# Tuning a nanobody against a helix-turn-helix regulator

The target is a helix-turn-helix transcriptional regulator from Terriglobia.

Target sequence: MTVPIQRDIYPNLKLRIYTSGLRQNRMAKMLGIDEAHLSKIINGFREPSEDLRARIAELLHCDSAWLFHKVFVTEESPVMDSELRPPSK

Starting nanobody, numbered sequentially along its chain: QVQLQESGGGLVQAGGSLRLSCAASGRTEDLNYMGWFRQAPGKEREFVTAIELSGGLTNYADSVKGRFTISRDNAKNTAYLQMNSLKPEDTAVYYCAGFRLIFSGSDGLTKYWGQGTQVTVSS

The predicted pose of the binder on its target:
């Protein structure tokens, strides 16, 4: 059973947060959201409001347009992905 | 498996310039980003800059913005750090970094590090 997953992701946001040294539980507390909400934003499963984008950008001392630059992805089911290889390899 | 090799470090006087290079080898197609971190004695390793390899988007720490420029040559799998208007507080070991960010339904960031190159800025 497989379903393609199509969504916008924010790769610059994920990079900046994961290299910031700021723990996600503390970041979520400073933003007034729970950790699960923050995690979904980081991974492209939830869109932040304009106000939340501005607060994240201020917290990270980063340009908001850069942080929330979108990349559209289509991902295949992960059930078989660990063995994916080119067929003629 | 990605290997990173830095070069270009050294001693320079304040106000001077230096250019660092980082050559990537191995499974370089797996990288989304390359960048630089630095570590001064007794301090934690800190982010300096990164470049997104396919689109060229850059990010800089506030302390280096306007003085440092990251670039890349994808044909050579090499990232460059042009460091201008150097200050004694820029003194550190500079580490090249490569990143693979994964969004496939689970969190993931694979980090690859070079061995570091010393930059010393004298007053």
């Amino acid at each position: 059973m497989t379903v393609p997953i199509q969504r916008d992701i924010y790769p610059n946001l994920k990079l900046r947060i994961y290299t910031s040294g700021l723990r996600q539980n503390r970041m979520a507390k400073m933003l007034g959201i729970d950790e699960a909400h923050l995690s979904k934003i980081i991974n492209g499963f939830r869109e932040p409001s304009e106000d939340l984008r501005a607060r994240i950008a201020e917290l990270l001392h980063c340009d908001s347009a850069w942080l929330f630059h979108k990349v559209f992805v289509t991902e295949e089911s992960p059930v078989m992905d660990s063995e994916l290889r080119p067929p003629s390899k | 498996q990605v290997q990173l090799q830095e070069s270009g470090g050294g001693l320079v006087q304040a106000g001077g310039s230096l250019r660092l290079s980082c050559a990537a080898s191995g499974r370089t197609e797996d990288l989304n980003y390359m960048g630089w971190f630095r570590q001064a004695p007794g301090k934690e390793r800190e982010f300096v800059t990164a470049i997104e390899l396919s689109g060229g988007l850059t990010n800089y720490a506030d302390s280096v913005k306007g003085r440092f420029t990251i670039s890349r040559d994808n044909a050579k799998n090499t990232a460059y750090l042009q460091m201008n208007s150097l200050k004694p507080e820029d003194t550190a070991v500079y580490y090249c970094a490569g990143f693979r960010l994964i969004f496939s339904g689970s969190d993931g960031l694979t980090k690859y590090w070079g061995q570091g190159t010393q930059v010393t800025v004298s007053s």

Every structure and binding outcome here is computed, not measured.

## Design 1

Q: In the starting binder, our first incumbent, Tyr33 (CDR1) hydrogen-bonds to target Asn12 and packs against Leu15. Binder Thr58 and Asn59 (CDR2) meet target Trp66, and the backbone of binder Ser104 (CDR3) bonds to target Glu75. Is Y33L/T58W/N59E/S104R predicted to be the better binder?

A: No, it is predicted worse. No reliable pose emerges, so the cause stays open.

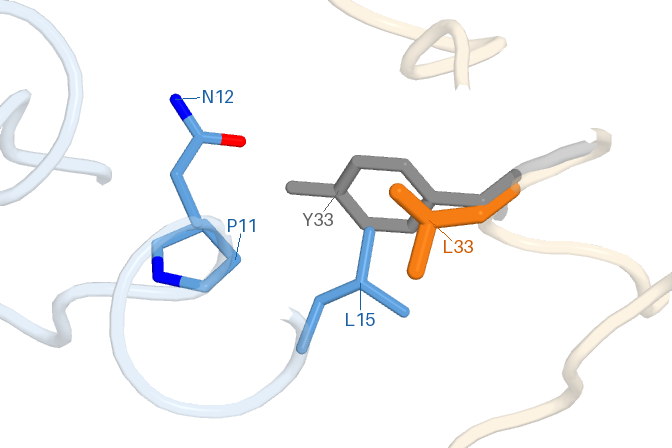
Y33L overlaid on the incumbent's pose near target Pro11, Asn12 and Leu15, with the old side chain gray, the new one orange and target residues blue. In every panel, a dashed line is a polar contact in that particular model; only those that persist from model to model count as bonds in the text.

## Design 2

Q: Y33I/S104Y replaces the binder's partners for target Asn12, Leu15 and Glu75. Is predicted binding enhanced?

A: No, it is essentially unaltered. The placement is uncertain, making this weak evidence that Tyr33 is dispensable.

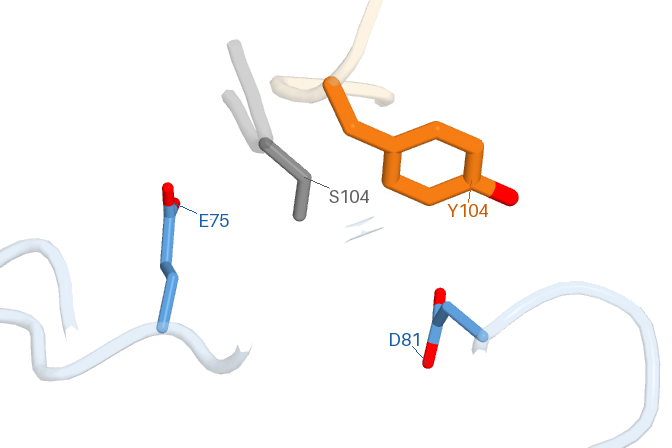
S104Y overlaid on the incumbent's pose near target Glu75 and Asp81.

## Design 3

Q: Binder Thr58 and Ser104 use their backbones to bond to target Trp66 and Glu75. Is T58R/S104N expected to hold on as well as before?

A: Yes, about as well, though its pose is doubtful. Backbone bonds can survive side-chain swaps, which may explain the tolerance.

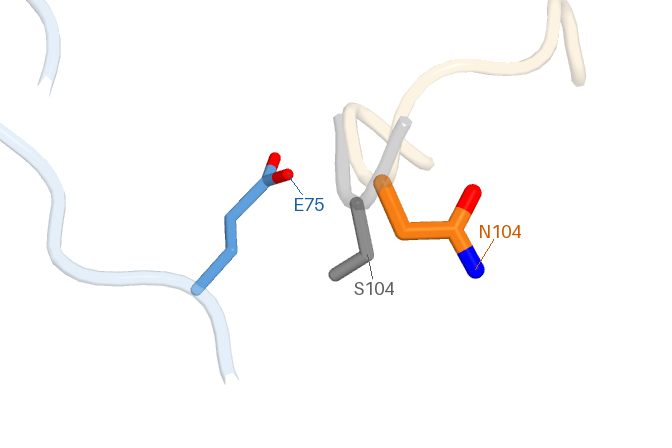
S104N beside target Glu75.

## Design 4

Q: In CDR3, binder Phe103 lies against target Ile9, Tyr10, Pro11, Lys14 and Asn43, its backbone bonding to Arg7. Binder Gly105 grazes target Arg7 and Phe45, and binder Ser106 grazes Lys14. With the Asn12 partner also replaced, is Y33I/F103M/G105W/S106F predicted to bind better?

A: No, it is predicted worse. Two bulky new rings might crowd the loop, but no trustworthy pose supports that guess.

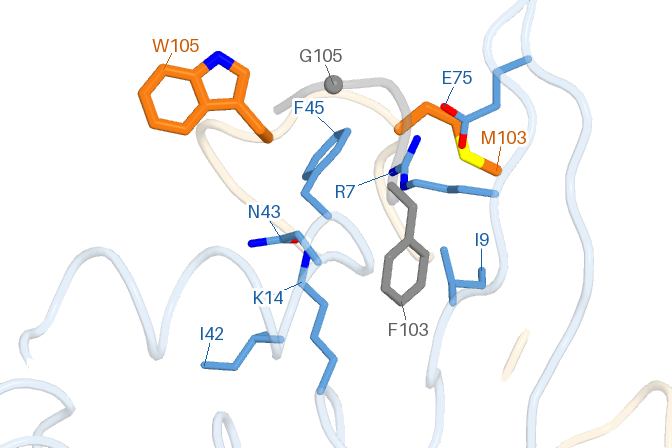
F103M and G105W overlaid on the incumbent's pose near target Arg7, Ile9, Lys14 and Phe45.

## Design 5

Q: Binder Leu57 and Asn59 touch target His69 and Trp66, respectively, while binder Leu101 rests on Pro11, Lys14 and Leu15, near Phe103's patch. Does L57F/N59S/L101R/F103W enhance predicted binding?

A: No, it is diminished, and the model cannot place the binder with confidence. Arginine may be unwelcome beside positive target Lys14, though any of the changes could be responsible.

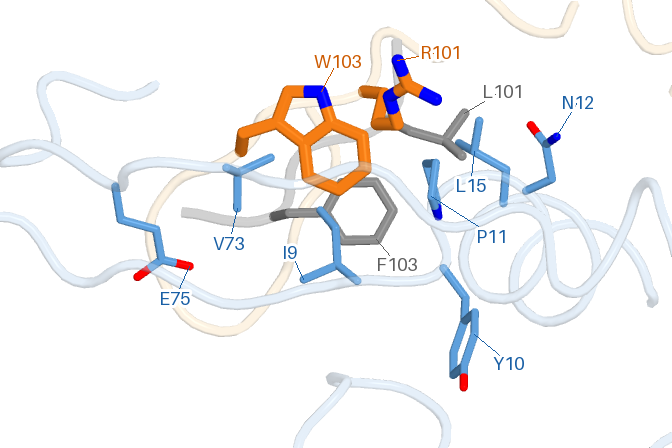
F103W and L101R near target Ile9, Pro11 and Leu15.

## Design 6

Q: F103V/G105R shrinks the binder's ring on target Ile9 and Pro11 and adds a long, positive side chain near Arg7 and Phe45. Is it expected to hold on as well?

A: Yes, and even better, so it becomes the incumbent. The pose shifts: Val103 packs against target Ile9 and Pro11, and both new residues bond to Lys14 through their backbones. Binder Leu57 gains target Trp66 and binder Ser106 bonds to Tyr18, while binder Leu101 leaves Leu15. The pair probably lets CDR3 reseat, but neither change can take sole credit.

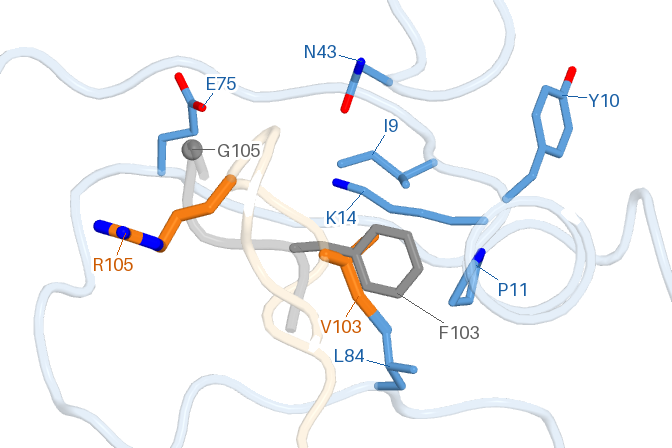
F103V and G105R near target Ile9, Pro11, Lys14 and Glu75.

## Design 7

Q: Binder Asp107, in CDR3, has no lasting target contact in the incumbent. Is D107L predicted to be the better binder?

A: Yes, predicted far better, and it is carried forward. Leu107 packs against target Ile9, Lys14 and Asn43, its backbone bonding to the last two. The pose moves again, bringing binder Phe47 (framework) onto target Thr19, binder Phe99 onto Tyr18 and the binder's Arg105 backbone to Glu75. Leucine likely buries nonpolar surface, including the lysine's hydrocarbon stem, where aspartate would pay dearly to shed water.

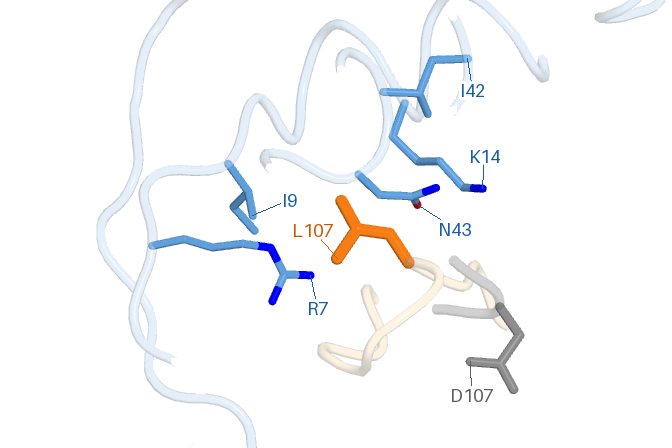
D107L, with the old binder overlaid on the new pose, near target Ile9, Lys14 and Asn43.

## Design 8

Q: Binder Leu107 occupies that site, while binder Tyr33 bonds to target Pro11 and Asn12. Binder Leu57 leans on target Trp66, and binder Lys111 on Tyr18. Is predicted binding enhanced by Y33V/L57I/L107F/K111L?

A: No, it is greatly diminished, with no dependable pose. Phenylalanine may overfill leucine's site, and valine lacks tyrosine's hydroxyl, but these effects cannot be separated.

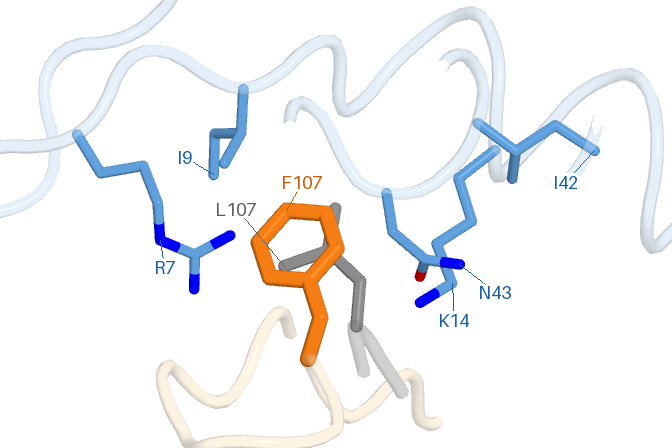
L107F near target Ile9, Lys14 and Asn43.

## Design 9

Q: Binder Arg105 hydrogen-bonds to target Glu75 through its backbone. Is R105S expected to hold on as well?

A: No, it is predicted to hold on far less well, and its placement becomes uncertain. Serine could make the same backbone bond, so that contact does not explain the drop. Arginine's reach and positive charge near acidic Glu75 plausibly matter.

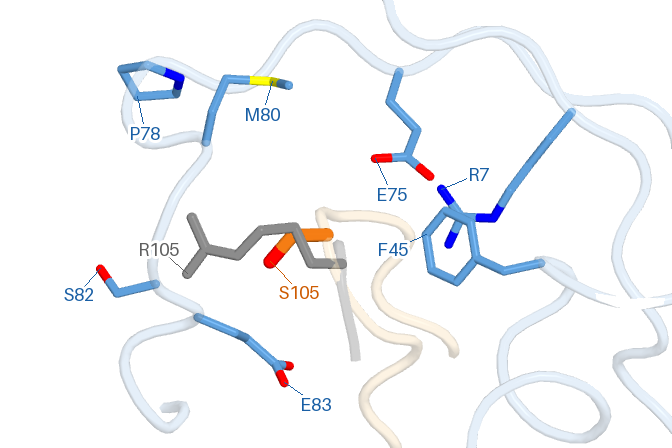
R105S near target Arg7, Phe45 and Glu75.

## Design 10

Q: In CDR3, binder Ser106 just brushes target Asn43, and binder Lys111 lies against Tyr18. Is S106D/K111P predicted to be the better binder?

A: Yes, predicted better, and it takes over as incumbent. Asp106 hydrogen-bonds to target Asn43 and Pro111 keeps the Tyr18 contact, although binder Arg105 loses its backbone bond to Glu75. The new bond may help, or proline may stiffen the loop while offering the tyrosine a nonpolar ring.

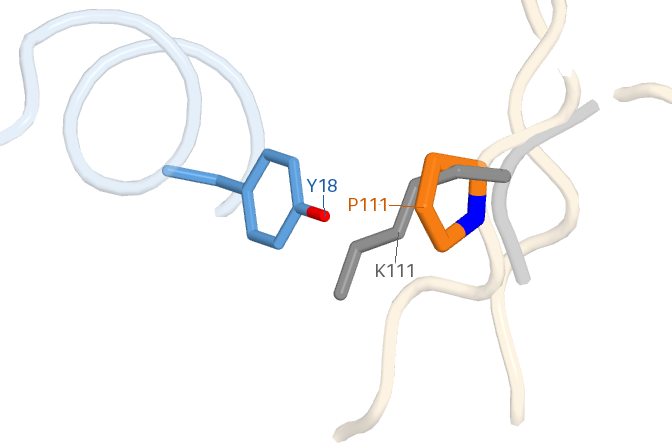
K111P beside target Tyr18.

## Design 11

Q: Binder Leu109 covers target Lys14, Leu15 and Tyr18, while its neighbor Thr110 has no steady partner. Does L109I/T110I enhance predicted binding?

A: No, it is essentially unaltered, and the incumbent stays. Ile109 covers the same residues and Ile110 remains unengaged; contacts gained elsewhere bring no clear benefit. This helical surface seems to accept either aliphatic shape.

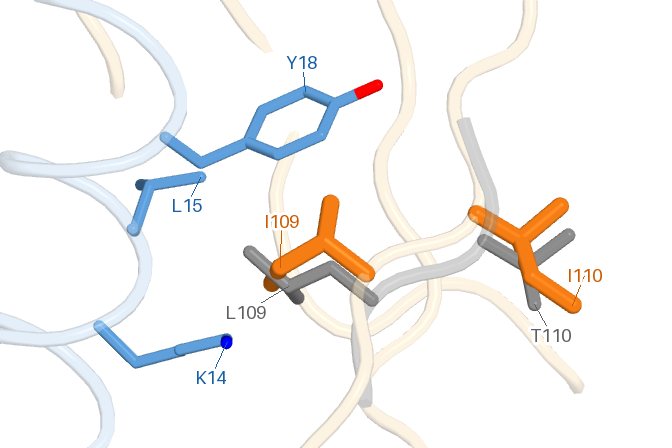
L109I and T110I near target Lys14, Leu15 and Tyr18.

## Design 12

Q: Binder Tyr33 bonds to target Asn12 and touches Leu15. Binder Val103 now sits against target Val73 and Glu75, pairing backbones with Glu76. Is Y33F/V103Y expected to hold on as well?

A: No, it is predicted to hold on less well. Phe33 packs against target Pro11, Asn12 and Leu15 but makes no hydrogen bond. Tyr103 reaches target Ile9, Val73 and Pro87 but gives up the backbone pairing. Extra packing apparently fails to repay the lost bonds.

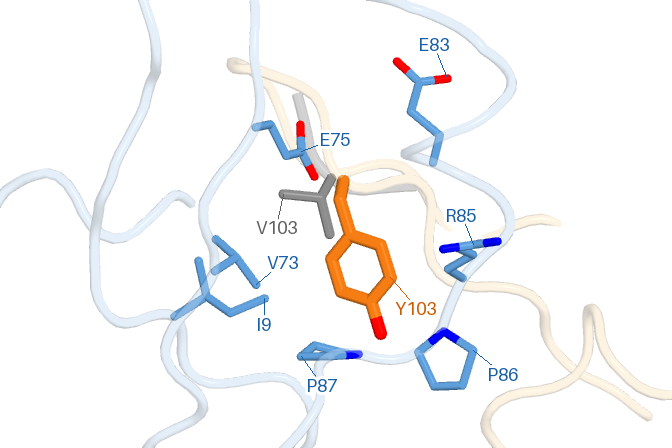
V103Y near target Ile9, Val73, Glu75 and Pro87.

## Design 13

Q: Binder Leu57 packs against target Trp66, which binder Thr58 only skims. Binder Asp106 bonds to target Asn43, and binder Leu109 covers Lys14, Leu15 and Tyr18. Is L57S/T58A/D106K/L109I predicted to bind better?

A: Yes, predicted better, and all four changes are kept. Ser57 hydrogen-bonds to target Trp66, Ala58 still skims it, Lys106 gives up the Asn43 bond, and Ile109 keeps leucine's contacts. Serine's bond is a plausible but unisolated contributor, and the bond from position 106 looks expendable.

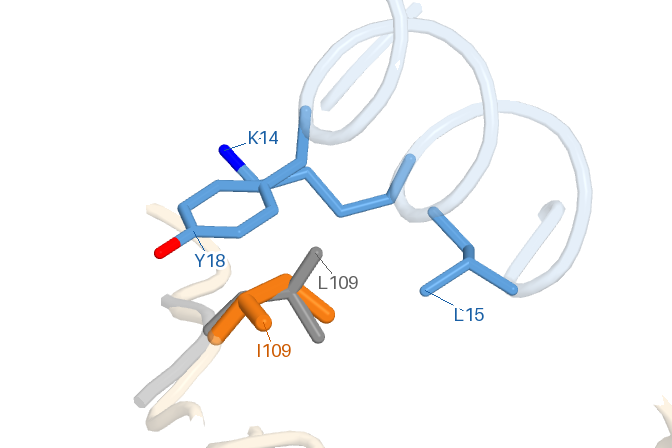
L109I against target Lys14, Leu15 and Tyr18.

## Design 14

Q: Binder Ile102 lightly touches target Glu76, and the backbone of binder Ser104 bonds to target Arg7. Is predicted binding enhanced by I102T/S104D?

A: No, it is diminished. Thr102 finds no steady partner. Asp104 bonds through its backbone to target Arg7 and Glu75, but sets its negative charge close to Glu75's. Repulsion may unsettle the loop, since binder Val103 loses its Glu76 pairing and binder Leu107 its packing on Asn43.

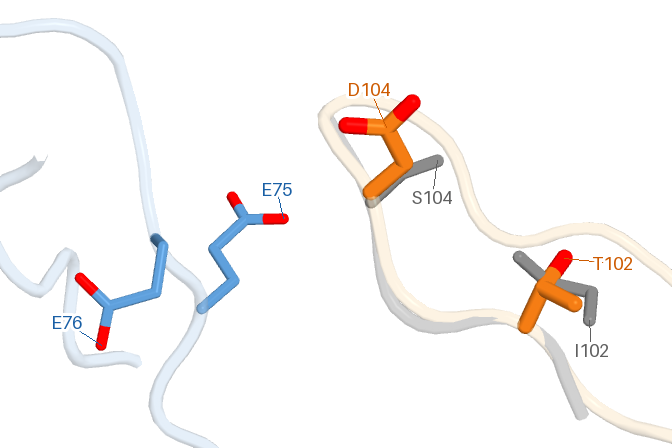
S104D and I102T near target Glu75 and Glu76.

## Design 15

Q: Binder Tyr33 bonds to target Pro11 and Asn12, binder Ser57 and Ala58 face Trp66, and binder Ile109 spans Lys14, Leu15 and Tyr18. Is Y33L/S57D/A58D/I109L expected to hold on as well?

A: No, it is predicted to hold on far less well. Leu33 retains only target Leu15, both aspartates merely graze Trp66, and Leu109 misses Lys14. Leucine at 109 served earlier incumbents, so the lost hydrogen bonds at 33 and 57, or the added charges, are likelier causes.

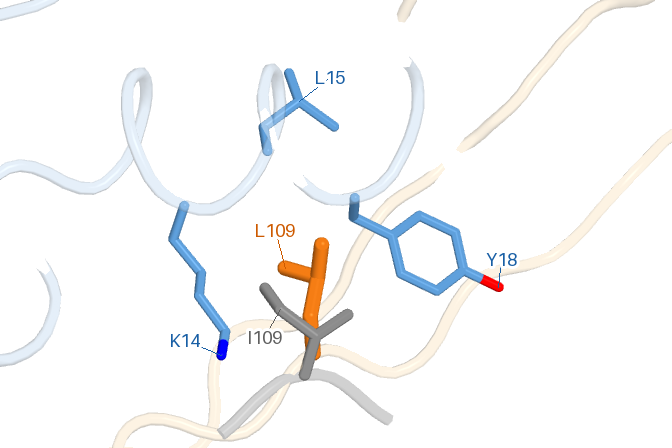
I109L near target Lys14, Leu15 and Tyr18.

## Design 16

Q: Binder Tyr33 bonds to target Pro11 and Asn12, binder Ser57 and Asn59 engage Trp66, and binder Leu107 nestles among Ile9, Lys14 and Asn43. Is Y33I/S57F/N59S/L107M predicted to be the better binder?

A: No, it is predicted far worse. Ile33 touches target Pro11 and Leu15 without hydrogen bonds. Phe57 spreads over target Ala65, Trp66 and His69, with a backbone bond to Trp66, which Ser59 also touches. Met107 keeps its backbone bonds but stops packing on target Asn43. The losses at 33 and 107 may outweigh the broader CDR2 contact.

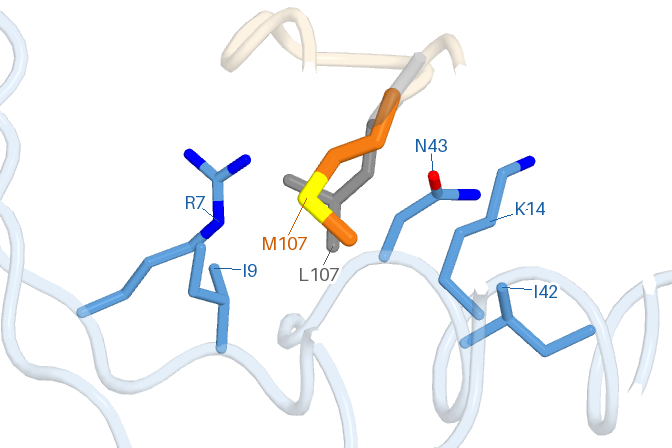
L107M near target Ile9, Lys14 and Asn43.

## What this target wants

Design 13 is the best overall, predicted to bind far better than the start and modelled with a confident interface. It carries L57S/T58A/F103V/G105R/S106K/D107L/L109I/K111P.

Final sequence: QVQLQESGGGLVQAGGSLRLSCAASGRTEDLNYMGWFRQAPGKEREFVTAIELSGGSANYADSVKGRFTISRDNAKNTAYLQMNSLKPEDTAVYYCAGFRLIVSRKLGITPYWGQGTQVTVSS

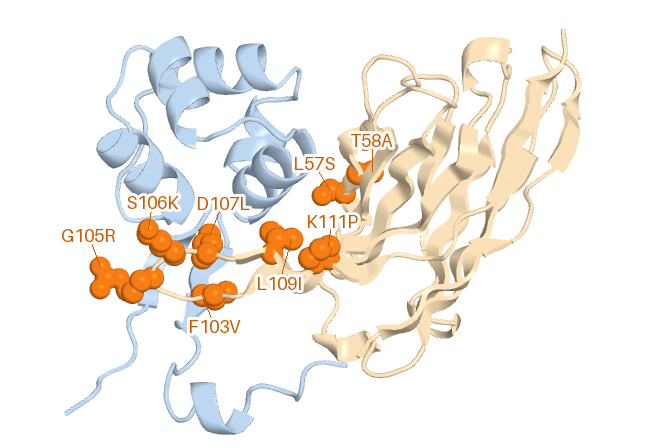
The whole final complex, with the target pale blue, the binder pale orange and side chains that differ from the start as orange spheres.

The predictions most clearly favor two binder residues, each tested alone: leucine at 107, against target Ile9, Lys14 and Asn43, and arginine at 105, which in the final model packs on target Phe45 and forms a salt bridge with Glu75. Binder Arg100 forms another with Glu76.

They also favor nonpolar cover for the target's helical face: binder Phe99, Pro111 and isoleucine or leucine at 109 over Lys14, Leu15 and Tyr18, with framework Phe37 and Phe47 on Thr19. On evidence from combined changes, they prefer binder Tyr33 for its bonds to target Pro11 and Asn12, compact Val103 pairing backbones with Glu76, and small, polar Ser57 beside Trp66.

The predictions argue against aspartate at 107 and serine at 105. More tentatively, they discourage acidic side chains facing target Glu75 or Trp66, large rings at 103 or 107, and giving up Tyr33's hydrogen bonds for nonpolar packing.